# Side-chain replacements in a minibinder for a YahF/FdrA-like protein

The target was a YahF/FdrA-like protein from Enterobacteriaceae, possibly a single domain of it.

Target sequence: MSIRIVVKKNTYFDSVSLMSISTRANKLDGVEQAFVAMATEMNKGVLKNLGLLTPELEEAKSGDLMIVIKGASEAANDQTLVAIEDLFTHKEQGGSMKRAMPRLPVRRSMFLTATWR

Starting binder sequence: MKKKDKKISKEIRKLLKRLLKALTKYLKDGSGHKKAKQLIAEIDKKAPNNKDVKSFVALGMSLLDSGSKKAIKALIKLVKKILDNN

The two are predicted to dock like this:
């Protein structure tokens, strides 16, 4: 069992999109549990209660997106992240173009989460 | 002179209370999962501009989909906190 945590800085998605992505992520093969939510203090409190709040998540700001995956293996979590990124791209086809968010962090986030700390 | 967010409306407060009842029933006997999901979606539809509600509904759906007793208890605590902070 492996846990993957990704924080996407300054990444906002509306609640309908996040609910849809959360439900679909939890149905993916190799996923025991997936949480996809904005990093509000309220939501971080819930993750702390579940024992899933890490220093990276504690430092996330309310405008950041949290992705937490409990999966069968690191390889399964990599595949789940790719699937989640695809769901984001499909759901909000204009978001990466219209947001002030740098498009590079999406690619860097996938790279960085493989080798953190 | 602006509070950080509008307090939740009476309608949303009522829906949150109904969600608490549905979640409690789910913990007790495993029934009501579909009603709880419908209530979360309805809350989202009727309160699109409240920051706490918007962030709540996505995590709430994740917790409900996991279905574990621990996750549902965490969701109940979250809903109670929203009601107390209104």
């Amino acid at each position: 069992m492996s846990i993957r945590i990704v924080v996407k800085k300054n990444t906002y998605f509306d609640s309908v999109s996040l609910m849809s992505i959360s439900t679909r992520a939890n149905k993916l093969d190799g996923v025991e549990q997936a949480f996809v939510a904005m990093a509000t203090e309220m939501n971080k409190g819930v993750l702390k209660n579940l024992g899933l709040l890490t220093p990276e998540l504690e430092e996330a700001k309310s405008g950041d997106l949290m992705i937490v995956i409990k999966g069968a293996s690191e390889a399964a979590n990599d595949q789940t992240l790719v699937a989640i990124e695809d769901l984001f791209t499909h759901k909000e086809q204009g978001g990466s173009m219209k947001r002030a968010m740098p498009r590079l962090p999406v690619r860097r986030s996938m790279f960085l989460t493989a080798t953190w700390r | 002179m602006k509070k950080k967010d509008k307090k939740i409306s009476k309608e949303i407060r009522k829906l949150l209370k109904r969600l608490l009842k549905a979640l409690t029933k789910y913990l007790k006997d495993g029934s009501g999962h579909k009603k709880a999901k419908q209530l979360i979606a309805e809350i989202d539809k009727k309160a699109p501009n409240n920051k706490d509600v918007k962030s709540f509904v996505a995590l709430g759906m994740s917790l409900l989909d996991s279905g574990s007793k621990k996750a549902i208890k965490a969701l109940i605590k979250l809903v109670k906190k929203i009601l107390d902070n209104n």

All structures and binding outcomes here were predicted by computation, not measured.

## The second and third binder helices

The first mutant carried Asp44Phe, in the binder's second helix, where the aspartate hydrogen-bonded to target Ser15 and lay against target Met19. In terms of predicted binding, the replacement made the binder inferior to the starting design, which remained the template, the best design so far and the basis for the next mutant. No reliable complex was obtained. Phenylalanine could not keep the hydrogen bond, and its ring may have been too bulky.

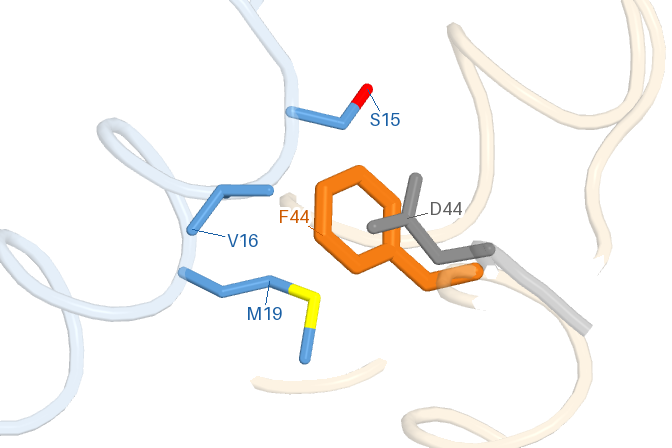
Asp44Phe near target Ser15, Val16 and Met19, with the old side chain gray, the new one orange and target residues blue. Throughout, dashed lines are the polar contacts of just the one model drawn; the discussion ignores those that don't recur across predictions.

Val57Ala + Asp65Gln altered the third helix. Val57 touched target Ser15 and Met19, while Asp65 hydrogen-bonded to target Thr23. Modelled binding after these replacements was improved, and both entered the template. Ala57 still met Met19, and Gln65 kept the Thr23 bond while reaching target Asn26. Elsewhere, binder Ala58 gained contact with target Ala37, and binder Lys37 approached the like-charged target Lys27. The longer, neutral glutamine or a closer fit around alanine may have helped, but their effects could not be separated.

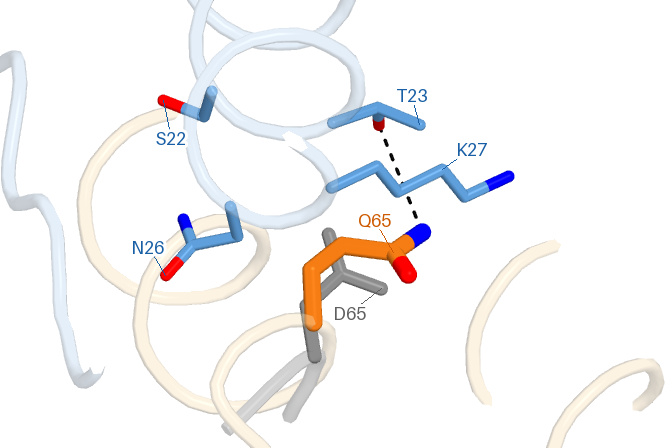
Asp65Gln beside target Ser22, Thr23, Asn26 and Lys27.

Leu59His changed a third-helix leucine nestled among target Phe35, Ala37, Asn43 and Val46. Predicted affinity decreased sharply relative to the template, and the mutant could not be placed on the target with confidence. A polar imidazole ring was probably a poor match for this largely hydrophobic patch.

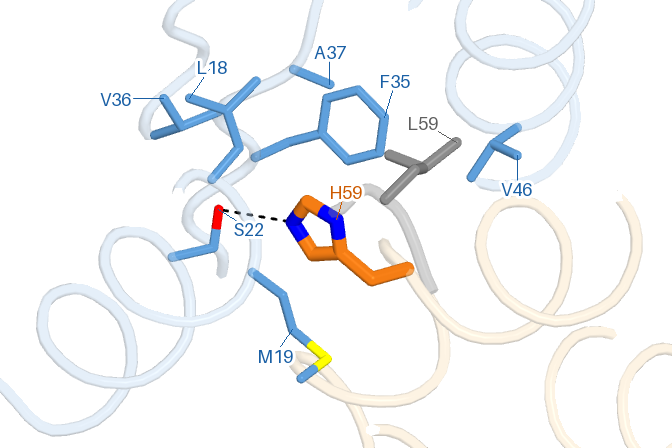
Leu59His among target residues including Phe35, Ala37 and Val46.

Ala57Gly + Leu63Gly removed two third-helix side chains, the alanine resting on target Met19 and the leucine on target Phe35 and Val46. Once they were gone, the modelled interaction was undermined. Gly57 only grazed target Ser15 and Met19, and Gly63 scarcely reached Phe35. Lost hydrophobic contact and glycine's tendency to destabilize helices were plausible causes at either position.

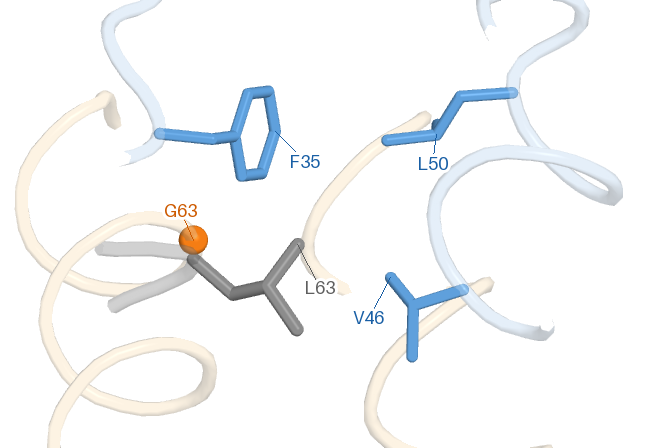
Leu63Gly opposite target Phe35, Val46 and Leu50.

Asp44Glu + Leu63Phe lengthened the acid that met target Ser15 and Met19 and enlarged the residue facing target Phe35 and Val46. Computed affinity turned out much lower than the template's. Glu44 kept the Ser15 hydrogen bond, Phe63 added target Leu50, and binder Ala58 traded target Ala37 for Ser15. However, binder Ala57 lost Met19, and the backbone hydrogen bond between binder Ser55 and target Asn43 disappeared. One or both larger side chains may have shifted the binder at the expense of neighboring contacts.

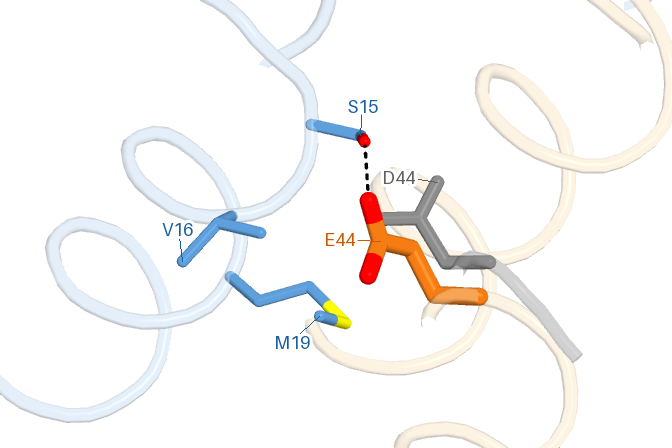
Asp44Glu near target Ser15, Val16 and Met19.

## The contact with target Met42

Asp52Leu replaced a third-helix aspartate that leaned on target Met42. For binding the target, the mutant was predicted to be superior to the template, and Leu52 was carried forward. Leucine touched the same methionine, and binder Ser55 gained a further hydrogen bond to target Asn43. A hydrocarbon side chain probably suited the nonpolar methionine better than a carboxylate, which is costly to withdraw from water.

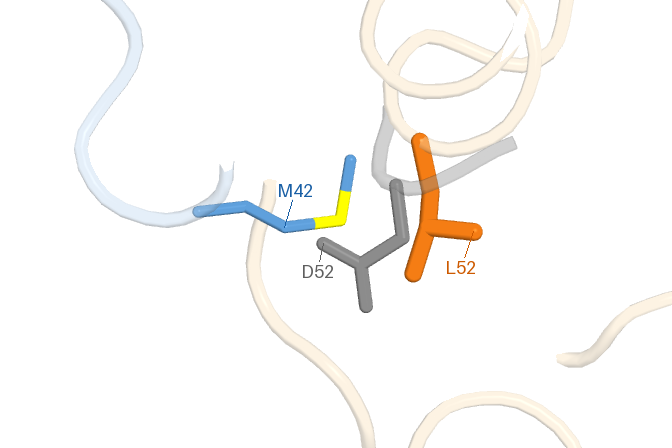
Asp52Leu against target Met42.

## Along the target helix from Ser15 to Asn26

Gln65Leu exchanged the binder glutamine that hydrogen-bonded to target Thr23 and touched target Asn26. Predicted binding afterward was reduced. Leucine contacted both residues and also target Ser22, but offered no hydrogen bond. Packing alone apparently did not satisfy this polar stretch of the target.

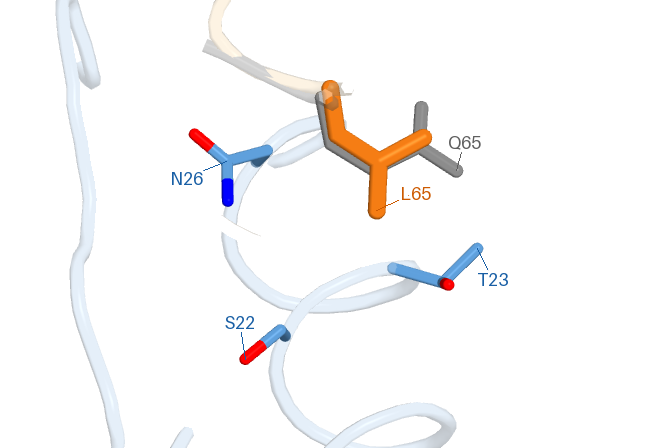
Gln65Leu beside target Ser22, Thr23 and Asn26.

Ser62Val lay one helical turn away, where the serine touched target Phe35 and hydrogen-bonded to target Ser22 and the backbone of target Val36. The mutant's computed affinity fell far below the template's, and no dependable binding arrangement emerged. Either the missing hydroxyl or valine's branched bulk could have been responsible.

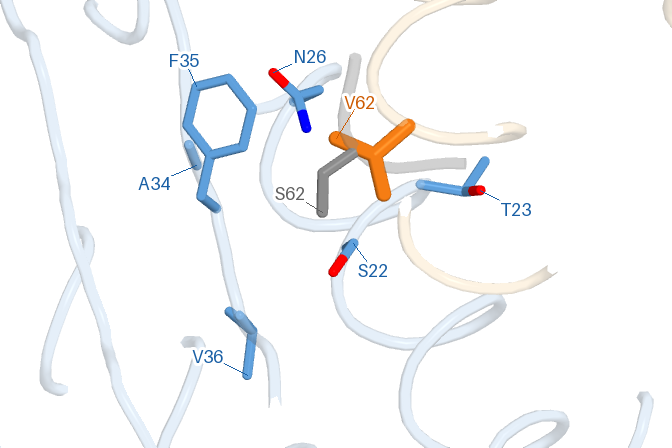
Ser62Val among target residues including Ser22, Ala34, Phe35 and Val36.

Ser62Gly removed the same side chain, with its bonds to target Ser22 and Val36, altogether. With this replacement made, the predicted interaction was preserved at about the level of the template, which kept its serine. Glycine only brushed target Ser22, Asn26, Ala34 and Phe35. The hydroxyl thus seemed dispensable, making crowding the likelier explanation for the valine result.

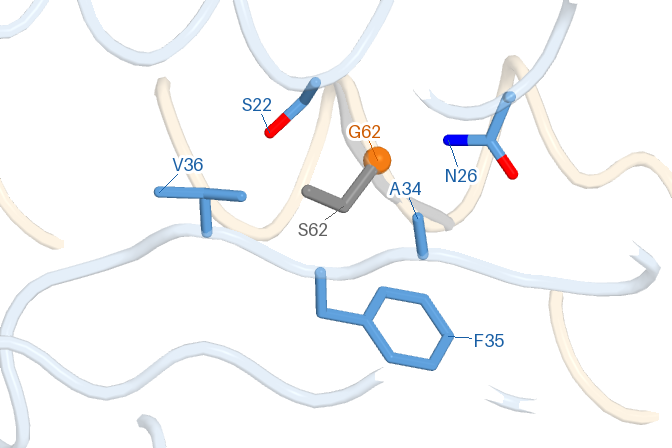
Ser62Gly near target Ser22, Asn26, Ala34, Phe35 and Val36.

Gln65Asn shortened by one methylene the binder amide that met target Thr23 and Asn26. Predicted affinity turned out lower. Asparagine retained both partners, including the Thr23 hydrogen bond, so the contacts did not explain the loss. Its weaker preference for helices may have contributed.

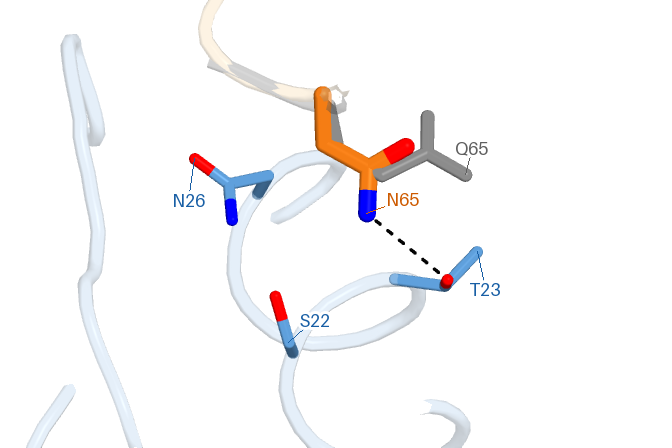
Gln65Asn beside target Ser22, Thr23 and Asn26.

Ala58Lys changed a third-helix alanine whose methyl group sat against target Leu18 and Ala37. As a binder, the mutant was predicted to be far inferior to the template, and it found no convincing position on the target. The site probably had neither room for a long side chain nor a way to accommodate a buried charge.

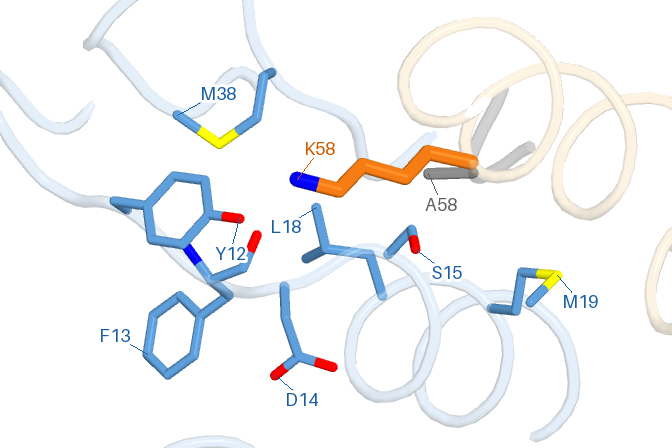
Ala58Lys laid onto the template's pose, with target residues including Asp14, Ser15, Leu18 and Met19.

## Around the target strand bearing Phe35

Lys45Tyr + Leu59Ile combined a second-helix position that had no lasting target contact with the leucine among target Phe35, Ala37, Asn43 and Val46. Computed binding after the pair was improved, and both replacements joined the template. Tyr45 likewise made no consistent contact, while Ile59 kept all of leucine's partners except Ala37. Unlike histidine, isoleucine preserved the site's aliphatic character, but the contacts did not account for the gain, and neither replacement could be credited alone.

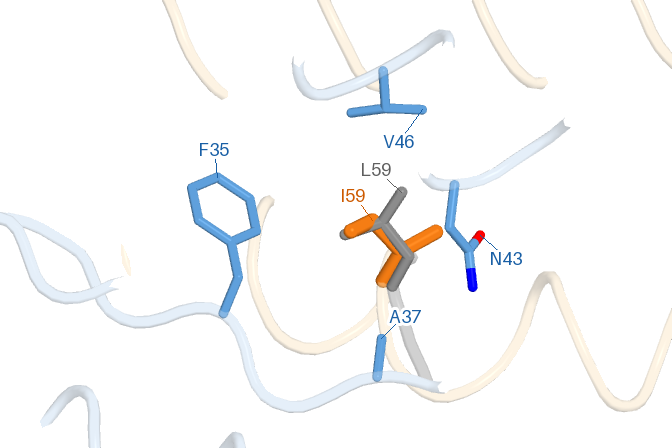
Leu59Ile among target Phe35, Ala37, Asn43 and Val46.

Ala57Leu + Ala71Ile enlarged two binder alanines, the first against target Met19 and the second, in the fourth helix, just within reach of target Gln33. Once both were replaced, the modelled interaction was severely undermined, and no trustworthy complex resulted. Added bulk at either site may have held the helices away from the target.

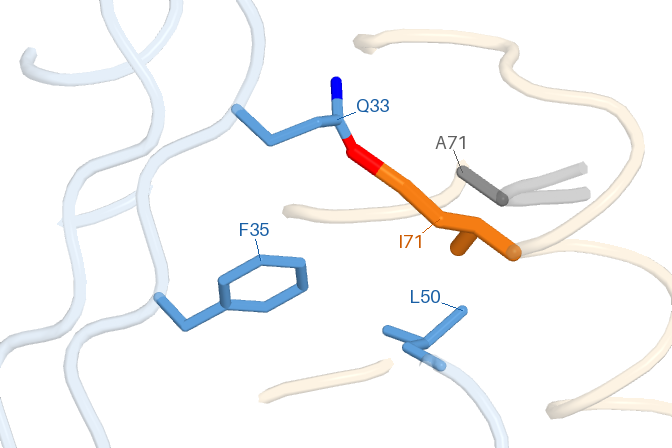
Ala71Ile near target Gln33, Phe35 and Leu50.

Ser62Phe replaced the serine that, in this template, touched target Phe35 and hydrogen-bonded to target Ser22 and the backbone of target Ala34. Predicted affinity proved much lower. The ring lay along target Gln33, Ala34 and Phe35, without serine's hydrogen bonds. Binder Ser55 lost its backbone bond with target Asn43, binder Ala58 left target Ala37, and binder Lys37 moved away from target Lys27. Together with the valine and glycine mutants, this suggested that position 62 had to be small for the helix to sit closely.

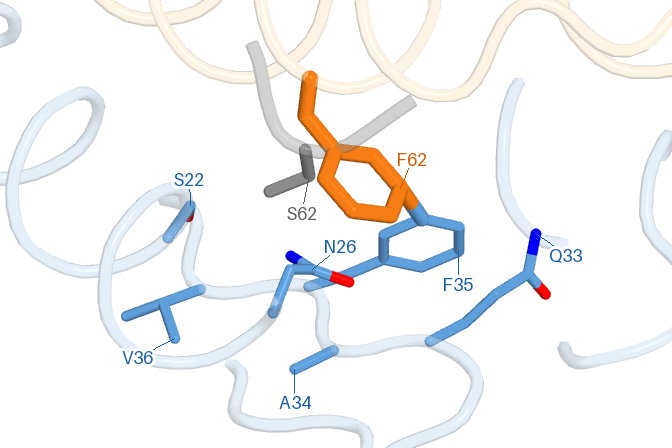
Ser62Phe with target residues including Ser22, Gln33, Ala34 and Phe35.

## Beside target Met42 and Met19

Phe56Tyr added a hydroxyl to a third-helix ring that rested on target Met42. In terms of modelled binding, it made the binder inferior to the template. Tyrosine still met Met42, but farther along the helix binder Gln65 lost its hydrogen bond to target Thr23, and binder Ser66 parted from target Gln33. Accommodating the hydroxyl may have tilted the helix.

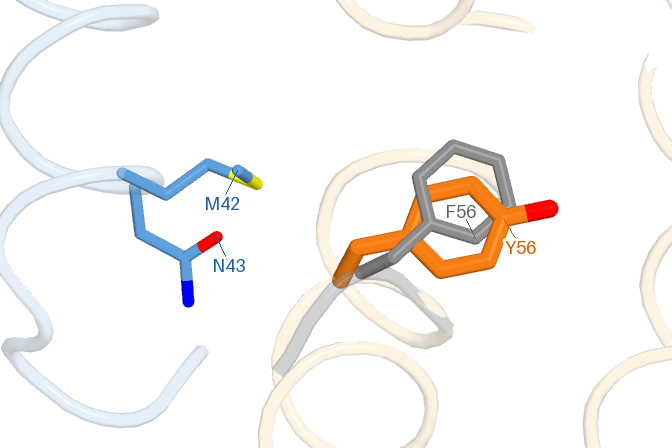
Phe56Tyr beside target Met42 and Asn43.

Phe56Tyr + Ile59Tyr joined that replacement beside target Met42 to one at the isoleucine touching target Phe35, Asn43 and Val46. Predicted binding was greatly reduced relative to the template, and the binder sat differently on the target. Tyr56 now touched target Val46 and hydrogen-bonded to target Asn49. Tyr59 hydrogen-bonded to target Gln33 and the Ala34 backbone while contacting target Phe35, Val46 and Leu50. Since Phe56Tyr alone had cost less, the further loss probably came from a large ring that did not fit the isoleucine's site, despite the new bonds.

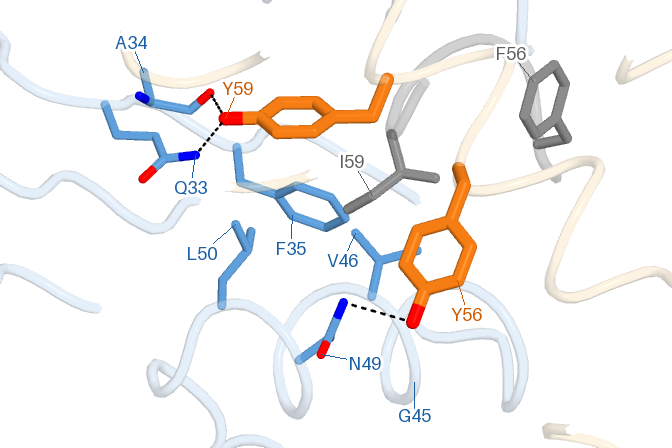
Phe56Tyr + Ile59Tyr with target residues including Gln33, Phe35, Val46 and Asn49.

Met61Leu replaced a third-helix methionine lying against target Met19. The mutant's expected affinity decreased relative to the template. Leucine kept that contact, and binder Ser62 gained a backbone hydrogen bond with target Gln33, but binder Ala58 lost target Ala37. The branched leucine may have adapted to Met19 less readily than flexible methionine did.

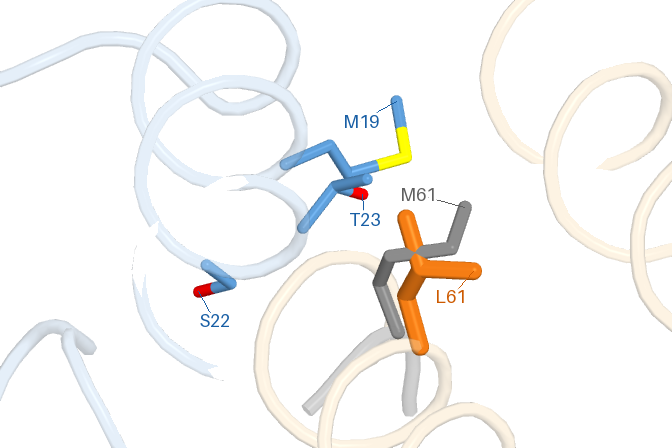
Met61Leu near target Met19, Ser22 and Thr23.

## The interface as a whole

The best design carried Lys45Tyr + Asp52Leu + Val57Ala + Leu59Ile + Asp65Gln and was predicted to bind far better than the starting design, with a confidently modelled interface.

Final binder sequence: MKKKDKKISKEIRKLLKRLLKALTKYLKDGSGHKKAKQLIAEIDYKAPNNKLVKSFAAIGMSLLQSGSKKAIKALIKLVKKILDNN

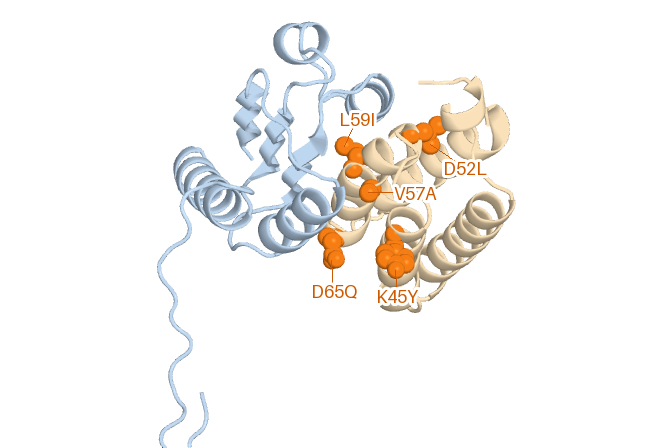
The final complex, with the target pale blue, the binder pale orange and side chains that differ from the start as orange spheres.

The predictions favored a binder whose third helix lay close against the target and carried most of the interface. Its preferred hydrophobic residues were an aliphatic side chain at 59 and leucine at 63 against target Phe35 and Val46, Leu52 and Phe56 against target Met42, and Met61 against target Met19. Binder Ala74, Leu78 and Ile82 extended this surface from the fourth helix but were never varied.

Between these, the models favored small residues: alanine at 58, serine or glycine at 62, and probably alanine at 57, although 57, like 63, was only changed in pairs. The preferred polar contacts were binder Asp44 with target Ser15 and binder Gln65 with target Thr23, alongside the unvaried binder Ser55 with target Thr40 and Asn43. The predictions argued against bulk at 58 or 62, polar rings at 56 or 59, phenylalanine at 44, and a shorter or nonpolar side chain at 65. They also disfavored gaining a local contact at the cost of the fit along the rest of the helix.